# Substitutions in a minibinder against an archaeal PadR protein

The target was an archaeal transcription regulator PadR N-terminal domain-containing protein.

Target sequence: MVAEHPLANGISVRAFRTGFLKLAILQLVGARPMHGYAIMKEIERLTTSGWRPSPGSIYPTLQELVDSGLLSSRPEGRKQVYEITPLGERVLADALEHTRRGIVSLQKLLDYRPE

Starting minibinder sequence: SEEEEKKRVVNLVVELFKEAFKGEEDAEEIVEEAKETVEKVLEKYGEIMINILDFLANMMKAFIKIGEDLKEDLKDALEFLKKLI

Structure prediction before any mutation:
Amino acid sequence: MVAEHPLANGISVRAFRTGFLKLAILQLVGARPMHGYAIMKEIERLTTSGWRPSPGSIYPTLQELVDSGLLSSRPEGRKQVYEITPLGERVLADALEHTRRGIVSLQKLLDYRPE
Amino acid sequence: SEEEEKKRVVNLVVELFKEAFKGEEDAEEIVEEAKETVEKVLEKYGEIMINILDFLANMMKAFIKIGEDLKEDLKDALEFLKKLI
């Protein structure tokens, strides 16, 4: 999805892409501690398009989540293991509630019968 | 009813802008501008726009909860909505 589309500029495609990446990371790591590479592979496996975030996008995003206190990290050999924090769990729960509300509205749009 | 849904969505957008611009010096002005714009857009376009804005506002609230700074994105969205009037 390109940022220069008129509707995308008015609605911020970048914010949606980065927001969904953060939600996916928190959901996956909330289930169990994970390495960054495992997170990338799991996102690829779970999307119907096989979308896989690049290392250049996912590792800065993981660092932002650590810096904001939603994740913690610890070394495990040459890799970092990420784990969700208590704050991260609370933030994720609130974000998922709004996401579920948004899905209801999106479903209503998908069910709209054109004339 | 459609009128009840319009009011609910206006409140959702108002709370979104209050949260996004909390602590900003011009927050009250931005919030009031967003309220008025959304009211006009919903009046003009009806149910389809109700569901579009409901979806977008809920997703943006979710993103703010996880630490996204959406101030510039919301200002851009507001300018876009003004063009729809």
């Amino acid at each position: 999805m390109v940022a220069e589309h008129p509707l995308a500029n008015g609605i911020s495609v970048r914010a949606f892409r980065t927001g969904f990446l953060k939600l996916a990371i928190l959901q996956l790591v909330g289930a169990r501690p994970m390495h960054g590479y495992a997170i990338m592979k799991e996102i690829e496996r779970l999307t119907t398009s096989g979308w896989r975030p690049s290392p250049g996008s996912i590792y800065p995003t993981l660092q932002e989540l650590v810096d904001s206190g939603l994740l913690s990290s610890r070394p495990e050999g040459r890799k970092q293991v990420y784990e969700i924090t208590p704050l991260g769990e609370r933030v994720l729960a609130d974000a998922l509630e709004h996401t579920r509300r948004g899905i209801v509205s999106l479903q209503k749009l998908l069910d709209y019968r054109p004339e | 009813s459609e009128e009840e849904e319009k009011k609910r969505v206006v409140n959702l957008v108002v709370e979104l802008f209050k949260e996004a611009f909390k602590g900003e010096e011009d927050a009250e002005e931005i919030v009031e501008e967003a309220k008025e714009t959304v009211e006009k857009v919903l009046e003009k376009y009806g149910e389809i726009m109700i569901n579009i804005l409901d979806f977008l506002a809920n997703m943006m609230k979710a993103f703010i909860k996880i630490g996204e700074d959406l101030k510039e994105d919301l200002k851009d969205a507001l300018e876009f909505l003004k063009k729809l009037i």

All structures and outcomes were computed, so statements about binding describe predicted interface quality, untested by experiment.

## Tyrosine in place of Met59

With tyrosine in place of the binder's Met59, predicted affinity was lower than for the parent, here the starting design. Methionine, on helix 3, had nestled against target Phe16, Phe20 and Thr99. The candidate could not be placed reliably, but a rigid, hydroxyl-bearing ring probably suited this largely nonpolar site less well than a flexible chain.

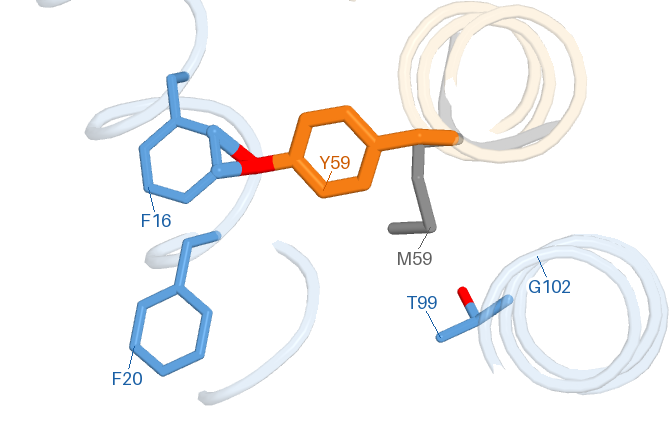
Tyrosine (orange) in place of Met59 (gray), with target Phe16, Phe20, Thr99 and Gly102 (blue). These views use one predicted model apiece and draw its polar contacts as dashes; only those that persist from model to model count as bonds in the text.

## Alanine in place of Asp54

Alanine in place of Asp54 left predicted affinity about the same, and the parent was kept. The helix 3 aspartate had hydrogen-bonded to target Ser105, which alanine only grazed. That bond apparently contributed little.

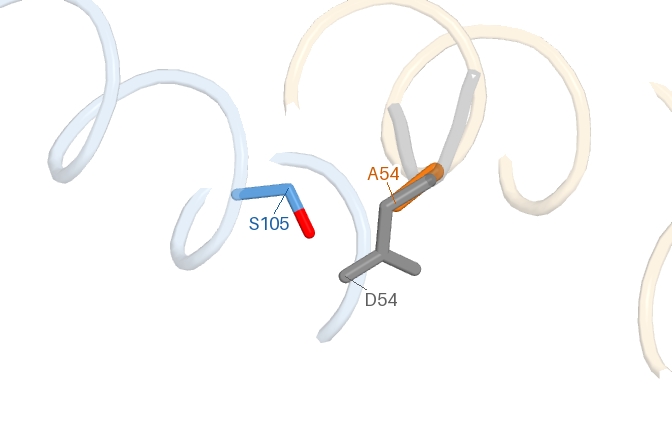
Alanine in place of Asp54, beside target Ser105.

## Glutamine in place of Phe55, methionine in place of Phe63, tryptophan in place of Lys65

These three helix 3 substitutions together made the modelled interface deteriorate sharply. In the parent, Phe55 had lain against target Phe16, Gly102 and Leu106, Phe63 against the target helix around Phe16 and Phe20, and Lys65 against target Asp94. No dependable pose emerged. Losing two aromatic rings was a plausible cause, though no single substitution could be blamed.

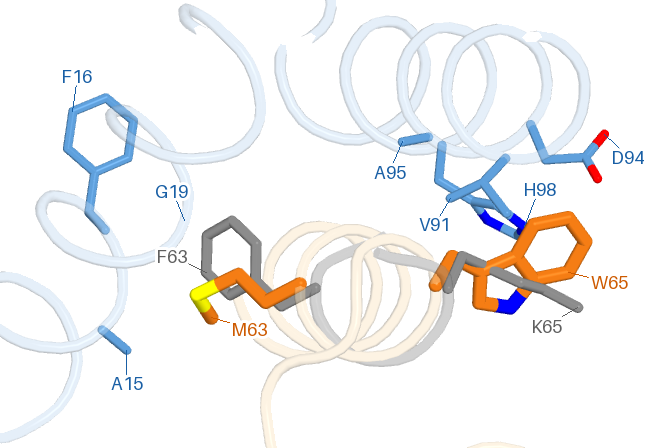
Methionine in place of Phe63 and tryptophan in place of Lys65, near target Phe16, Gly19, Asp94 and His98.

## Proline in place of Asp54, glutamine in place of Ile66

Predicted affinity was far lower with proline in place of Asp54 and glutamine in place of Ile66. The isoleucine had occupied a mostly hydrophobic patch including target Leu23, Leu26 and Val91. The candidate's binding mode was uncertain: proline may have distorted helix 3, polar glutamine may have suited the patch poorly, or both.

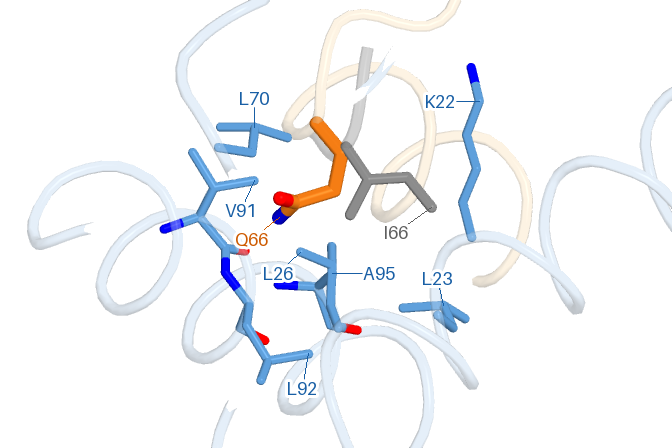
Glutamine in place of Ile66, overlaid on the parent's pose, with target Lys22, Leu23, Leu26 and Val91.

## Histidine in place of Lys65

Histidine in place of Lys65 made no appreciable difference to predicted affinity and was not retained. Lysine had rested against target Asp94, and histidine hydrogen-bonded to it. Elsewhere, the binder's Gly67 backbone gained a hydrogen bond to target Lys22, while its Phe63 lost contact with target Leu23. These changes may have offset one another.

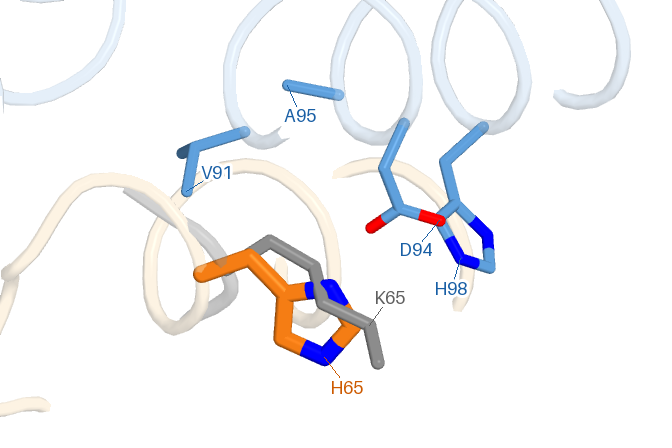
Histidine in place of Lys65, with target Val91, Asp94, Ala95 and His98.

## Arginine in place of Phe63

The modelled interface deteriorated with arginine in place of Phe63. The phenyl ring had covered target Ala15, Phe16, Gly19, Phe20 and Leu23. Arginine's position remained unresolved, but burying a charge among these nonpolar residues would probably have been costly.

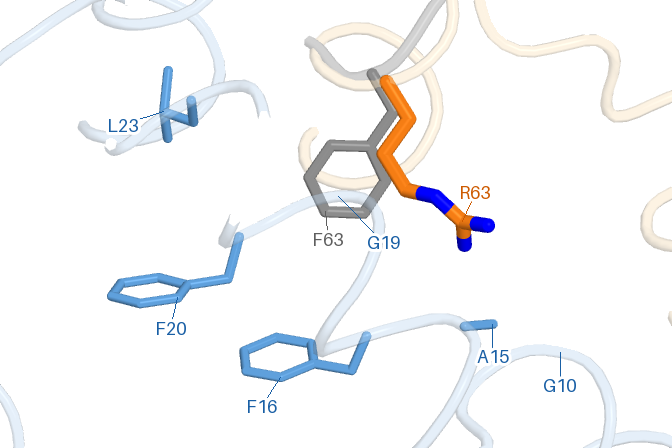
Arginine in place of Phe63, with target Ala15, Phe16, Gly19, Phe20 and Leu23.

## Arginine in place of Asn58, proline in place of Glu68

A candidate carrying arginine in place of Asn58 and proline in place of Glu68 had much lower predicted affinity. Asn58, on helix 3, had touched target Arg101 and Gly102. Glu68, in the following loop, had formed a hydrogen bond to target Thr18 and a salt bridge with target Lys22. Without a trustworthy pose, repulsion between the arginines and a constrained loop were only possible explanations.

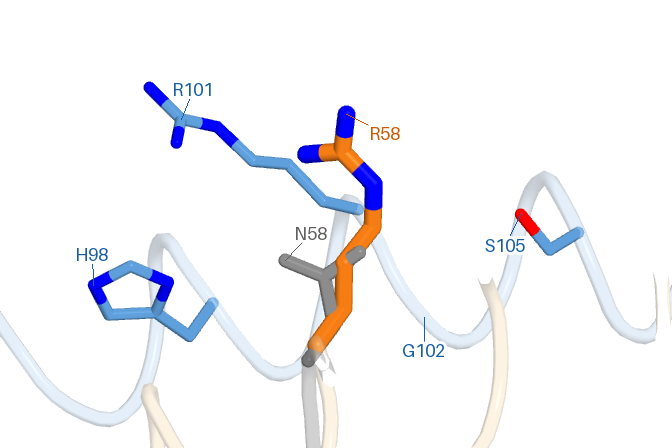
Arginine in place of Asn58, overlaid on the parent's pose, with target His98, Arg101, Gly102 and Ser105.

## Glutamate in place of Asn58

With glutamate in place of Asn58, predicted affinity was higher, and this candidate became the parent. Glutamate kept the contacts with target Arg101 and Gly102, adding a salt bridge to that arginine and a hydrogen bond to target His98. Its greater reach and negative charge probably complemented this basic stretch of helix.

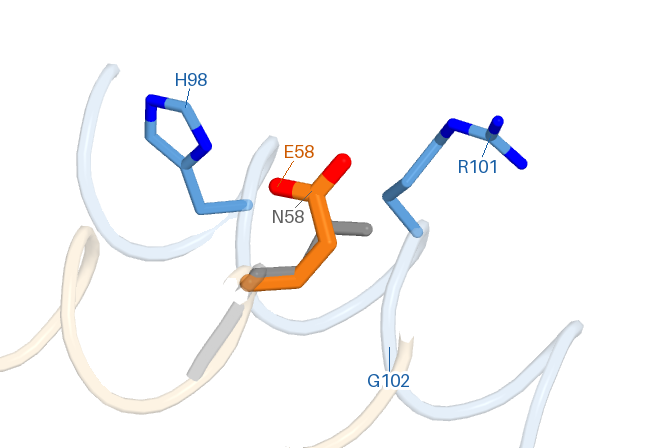
Glutamate in place of Asn58, with target His98, Arg101 and Gly102.

## Tyrosine in place of Glu68

Tyrosine in place of Glu68 lowered predicted affinity relative to the new parent. The ring leaned on target Ala15 and Thr18, giving up glutamate's hydrogen bond to Thr18 and its contacts with target Gly19 and Lys22, including the salt bridge. The bulky ring seemed to offer too little in exchange.

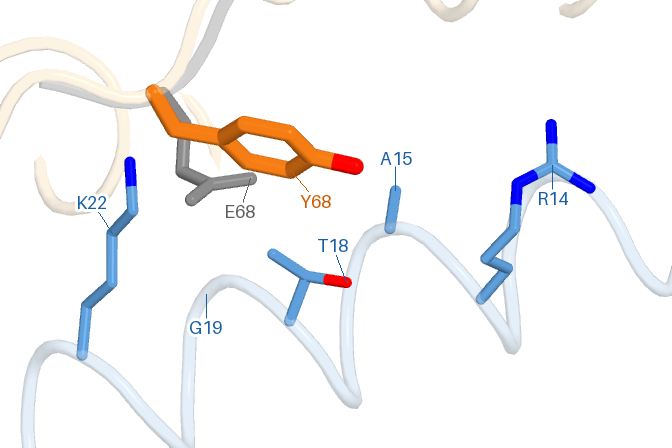
Tyrosine in place of Glu68, with target Ala15, Thr18 and Lys22.

## Glutamate in place of Asp54, isoleucine in place of Phe55, leucine in place of Lys65

The modelled interface deteriorated greatly under these three substitutions. The parent's Asp54 had bonded to target Ser105, its Phe55 had spanned target Phe16 and Leu106, and its Lys65 had formed a salt bridge with target Asp94. The new contacts could not be established. Both candidates lacking Phe55 fared badly, hinting that the ring mattered, but neither isolated it.

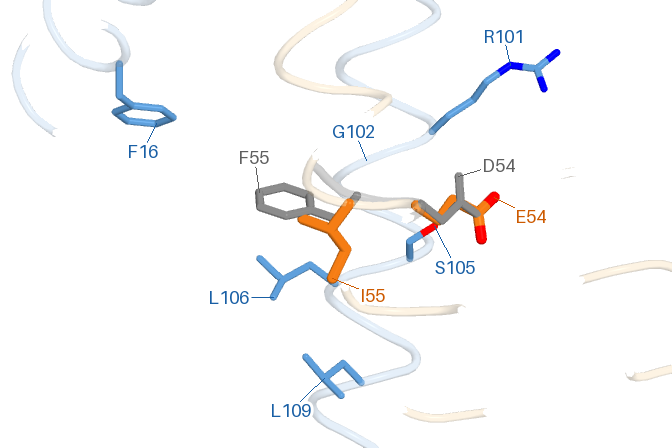
Isoleucine in place of Phe55 and glutamate in place of Asp54, with target Phe16, Ser105 and Leu106.

## Leucine in place of Phe63

Predicted affinity was lower with leucine in place of Phe63. Leucine still met target Phe16 and Gly19 but no longer reached Phe20. The binder's Leu56 also shifted from target Phe16 to Leu7, and its Lys65 lost the salt bridge to target Asp94 while gaining contact with Ala95. Hydrophobicity alone appeared insufficient here without the ring's breadth.

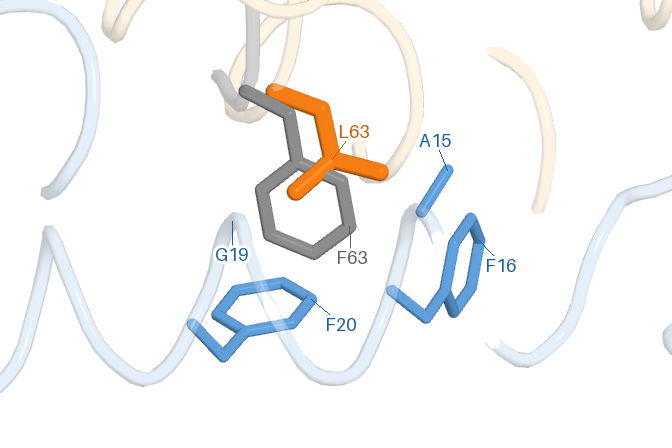
Leucine in place of Phe63, with target Ala15, Phe16, Gly19 and Phe20.

## Histidine in place of Asn51

Histidine in place of Asn51 improved the modelled interface and was carried forward. Both side chains, on helix 3, lay against target Lys108 and Leu109, so their own contacts did not explain the gain. The binder's Ile48 newly reached target Leu109, perhaps reflecting a snugger local fit.

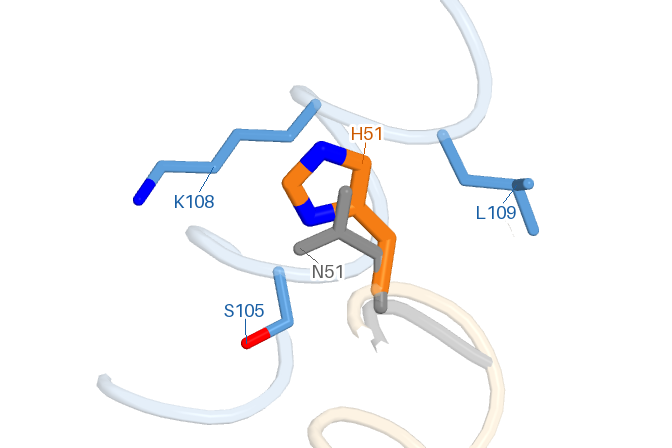
Histidine in place of Asn51, with target Ser105, Lys108 and Leu109.

## Glycine in place of Glu58, valine in place of Glu68, proline in place of Asp73

Together, these substitutions gave far lower predicted affinity. They removed acidic side chains that had engaged target His98, Lys22 and Arg14, respectively, and no credible arrangement of the complex was found. Glycine and proline might also have destabilized binder helices 3 and 4. The individual effects could not be separated.

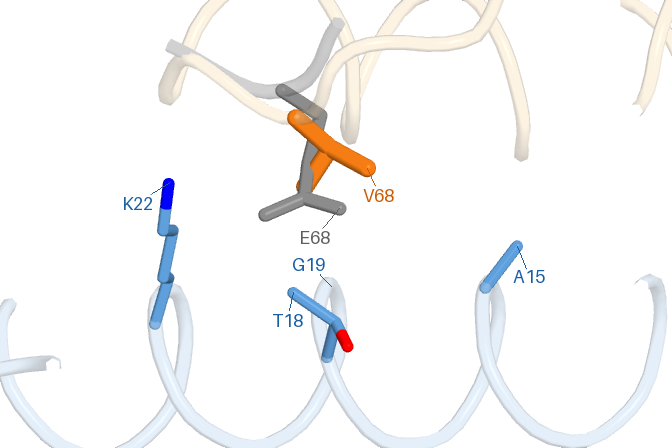
Valine in place of Glu68, with target Ala15, Thr18, Gly19 and Lys22.

## Lysine in place of Met59

With lysine in place of Met59, the modelled interface deteriorated severely. Methionine had contacted target Phe16 and Thr99, whereas lysine could not be located with confidence. Since both chains are long and flexible, the likely problem was a charge in a nonpolar site.

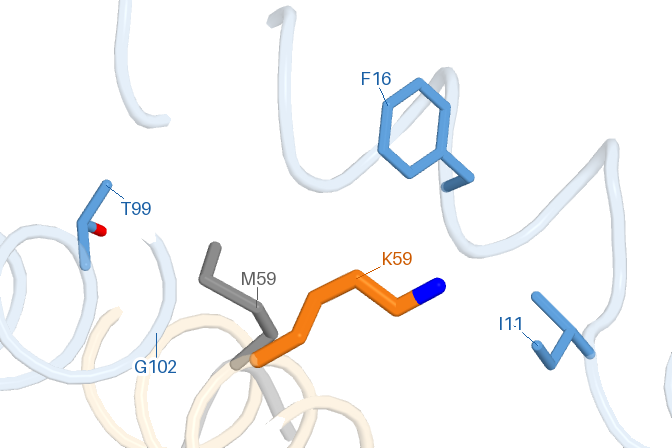
Lysine in place of Met59, with target Ile11, Phe16, Thr99 and Gly102.

## Arginine in place of His51

Predicted affinity was essentially unchanged with arginine in place of His51, so histidine stayed. Arginine preserved the contacts with target Lys108 and Leu109 and added hydrogen bonds to Ser105. However, its charge sat near that of Lys108, and binder Ile48 lost touch with target Leu109, possibly cancelling the benefit.

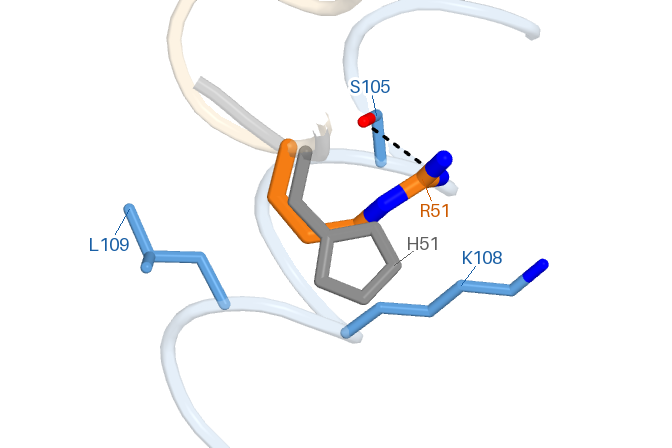
Arginine in place of His51, with target Ser105, Lys108 and Leu109.

## Alanine in place of Asp54, phenylalanine in place of Met60, serine in place of Asp76

This combination gave higher predicted affinity, and all three substitutions passed into the parent. Ala54 gave up the hydrogen bond to target Ser105. On helix 3, Met60 had touched target Ile11 and Phe16, whereas phenylalanine met only Phe16. On helix 4, Asp76 had brushed target Gly10, and serine made no lasting contact. Aromatic packing may have helped, given that alanine alone had been neutral earlier, but the contacts did not settle the cause.

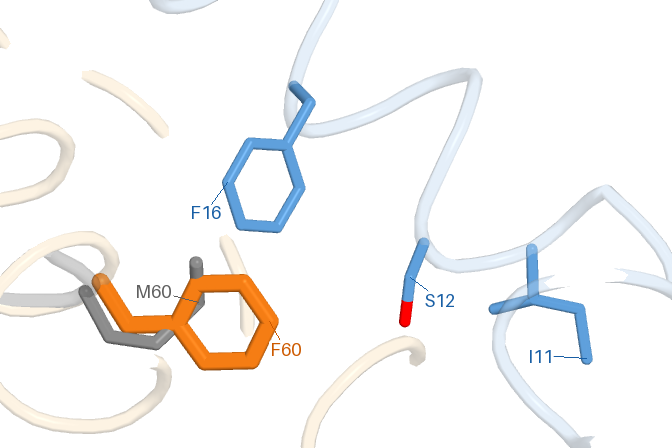
Phenylalanine in place of Met60, with target Ile11, Ser12 and Phe16.

## Leucine in place of Ile66, valine in place of Glu68

With leucine in place of Ile66 and valine in place of Glu68, the modelled interface improved, and both were kept. Leucine retained target Lys22 and Leu23, exchanged Gly19 and Leu26 for Ala95, and made a backbone hydrogen bond to Lys22. Valine lost glutamate's polar bonds but, unlike tyrosine, stayed against both target Thr18 and Lys22. Binder Asp69 gained a backbone hydrogen bond to target Arg14. The loop may have resettled so that backbone bonds compensated, although neither substitution was tested alone.

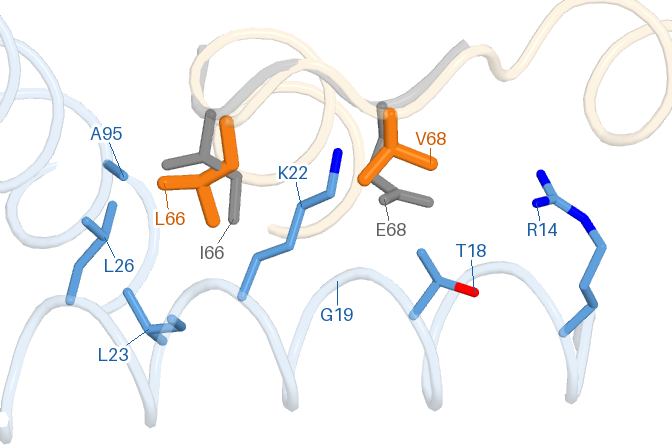
Leucine in place of Ile66 and valine in place of Glu68, with target Arg14, Thr18, Lys22, Leu23 and Ala95.

## The resulting design and what the predictions favored

That last candidate was the best overall, with far higher predicted affinity than the starting design. It carried His51, Ala54, Glu58, Phe60, Leu66, Val68 and Ser76.

Final sequence: SEEEEKKRVVNLVVELFKEAFKGEEDAEEIVEEAKETVEKVLEKYGEIMIHILAFLAEMFKAFIKLGVDLKEDLKSALEFLKKLI

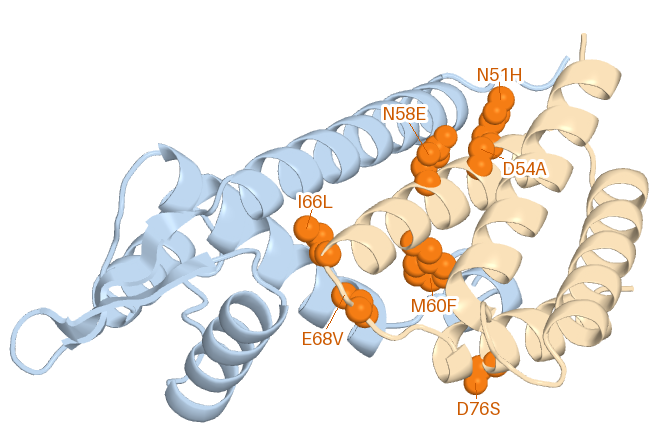
The final complex, with the target pale blue, the binder pale orange and side chains that differ from the start as orange spheres.

The predictions favored a hydrophobic face on binder helix 3, gathered around target Phe16. Phenylalanine at 63 was preferred to leucine or arginine, and methionine at 59 to tyrosine or lysine. Phenylalanines at 55 and 60 and an aliphatic residue at 66 completed this face, although their support came only from combined substitutions.

Around that core, the models favored glutamate at binder position 58, facing target His98 and Arg101; its hydrogen bond to the histidine persisted in the final design, while the salt bridge did not. Histidine or arginine suited position 51, and positions 54 and 65 tolerated alanine and histidine, respectively. In the loop, valine at 68 paired with leucine at 66 was favored, with backbone bonds to target Arg14 and Lys22.

The predictions argued against positive charge at binder positions 59 and 63, against tyrosine at 68 and, less certainly, against proline or glycine within the contacting helices.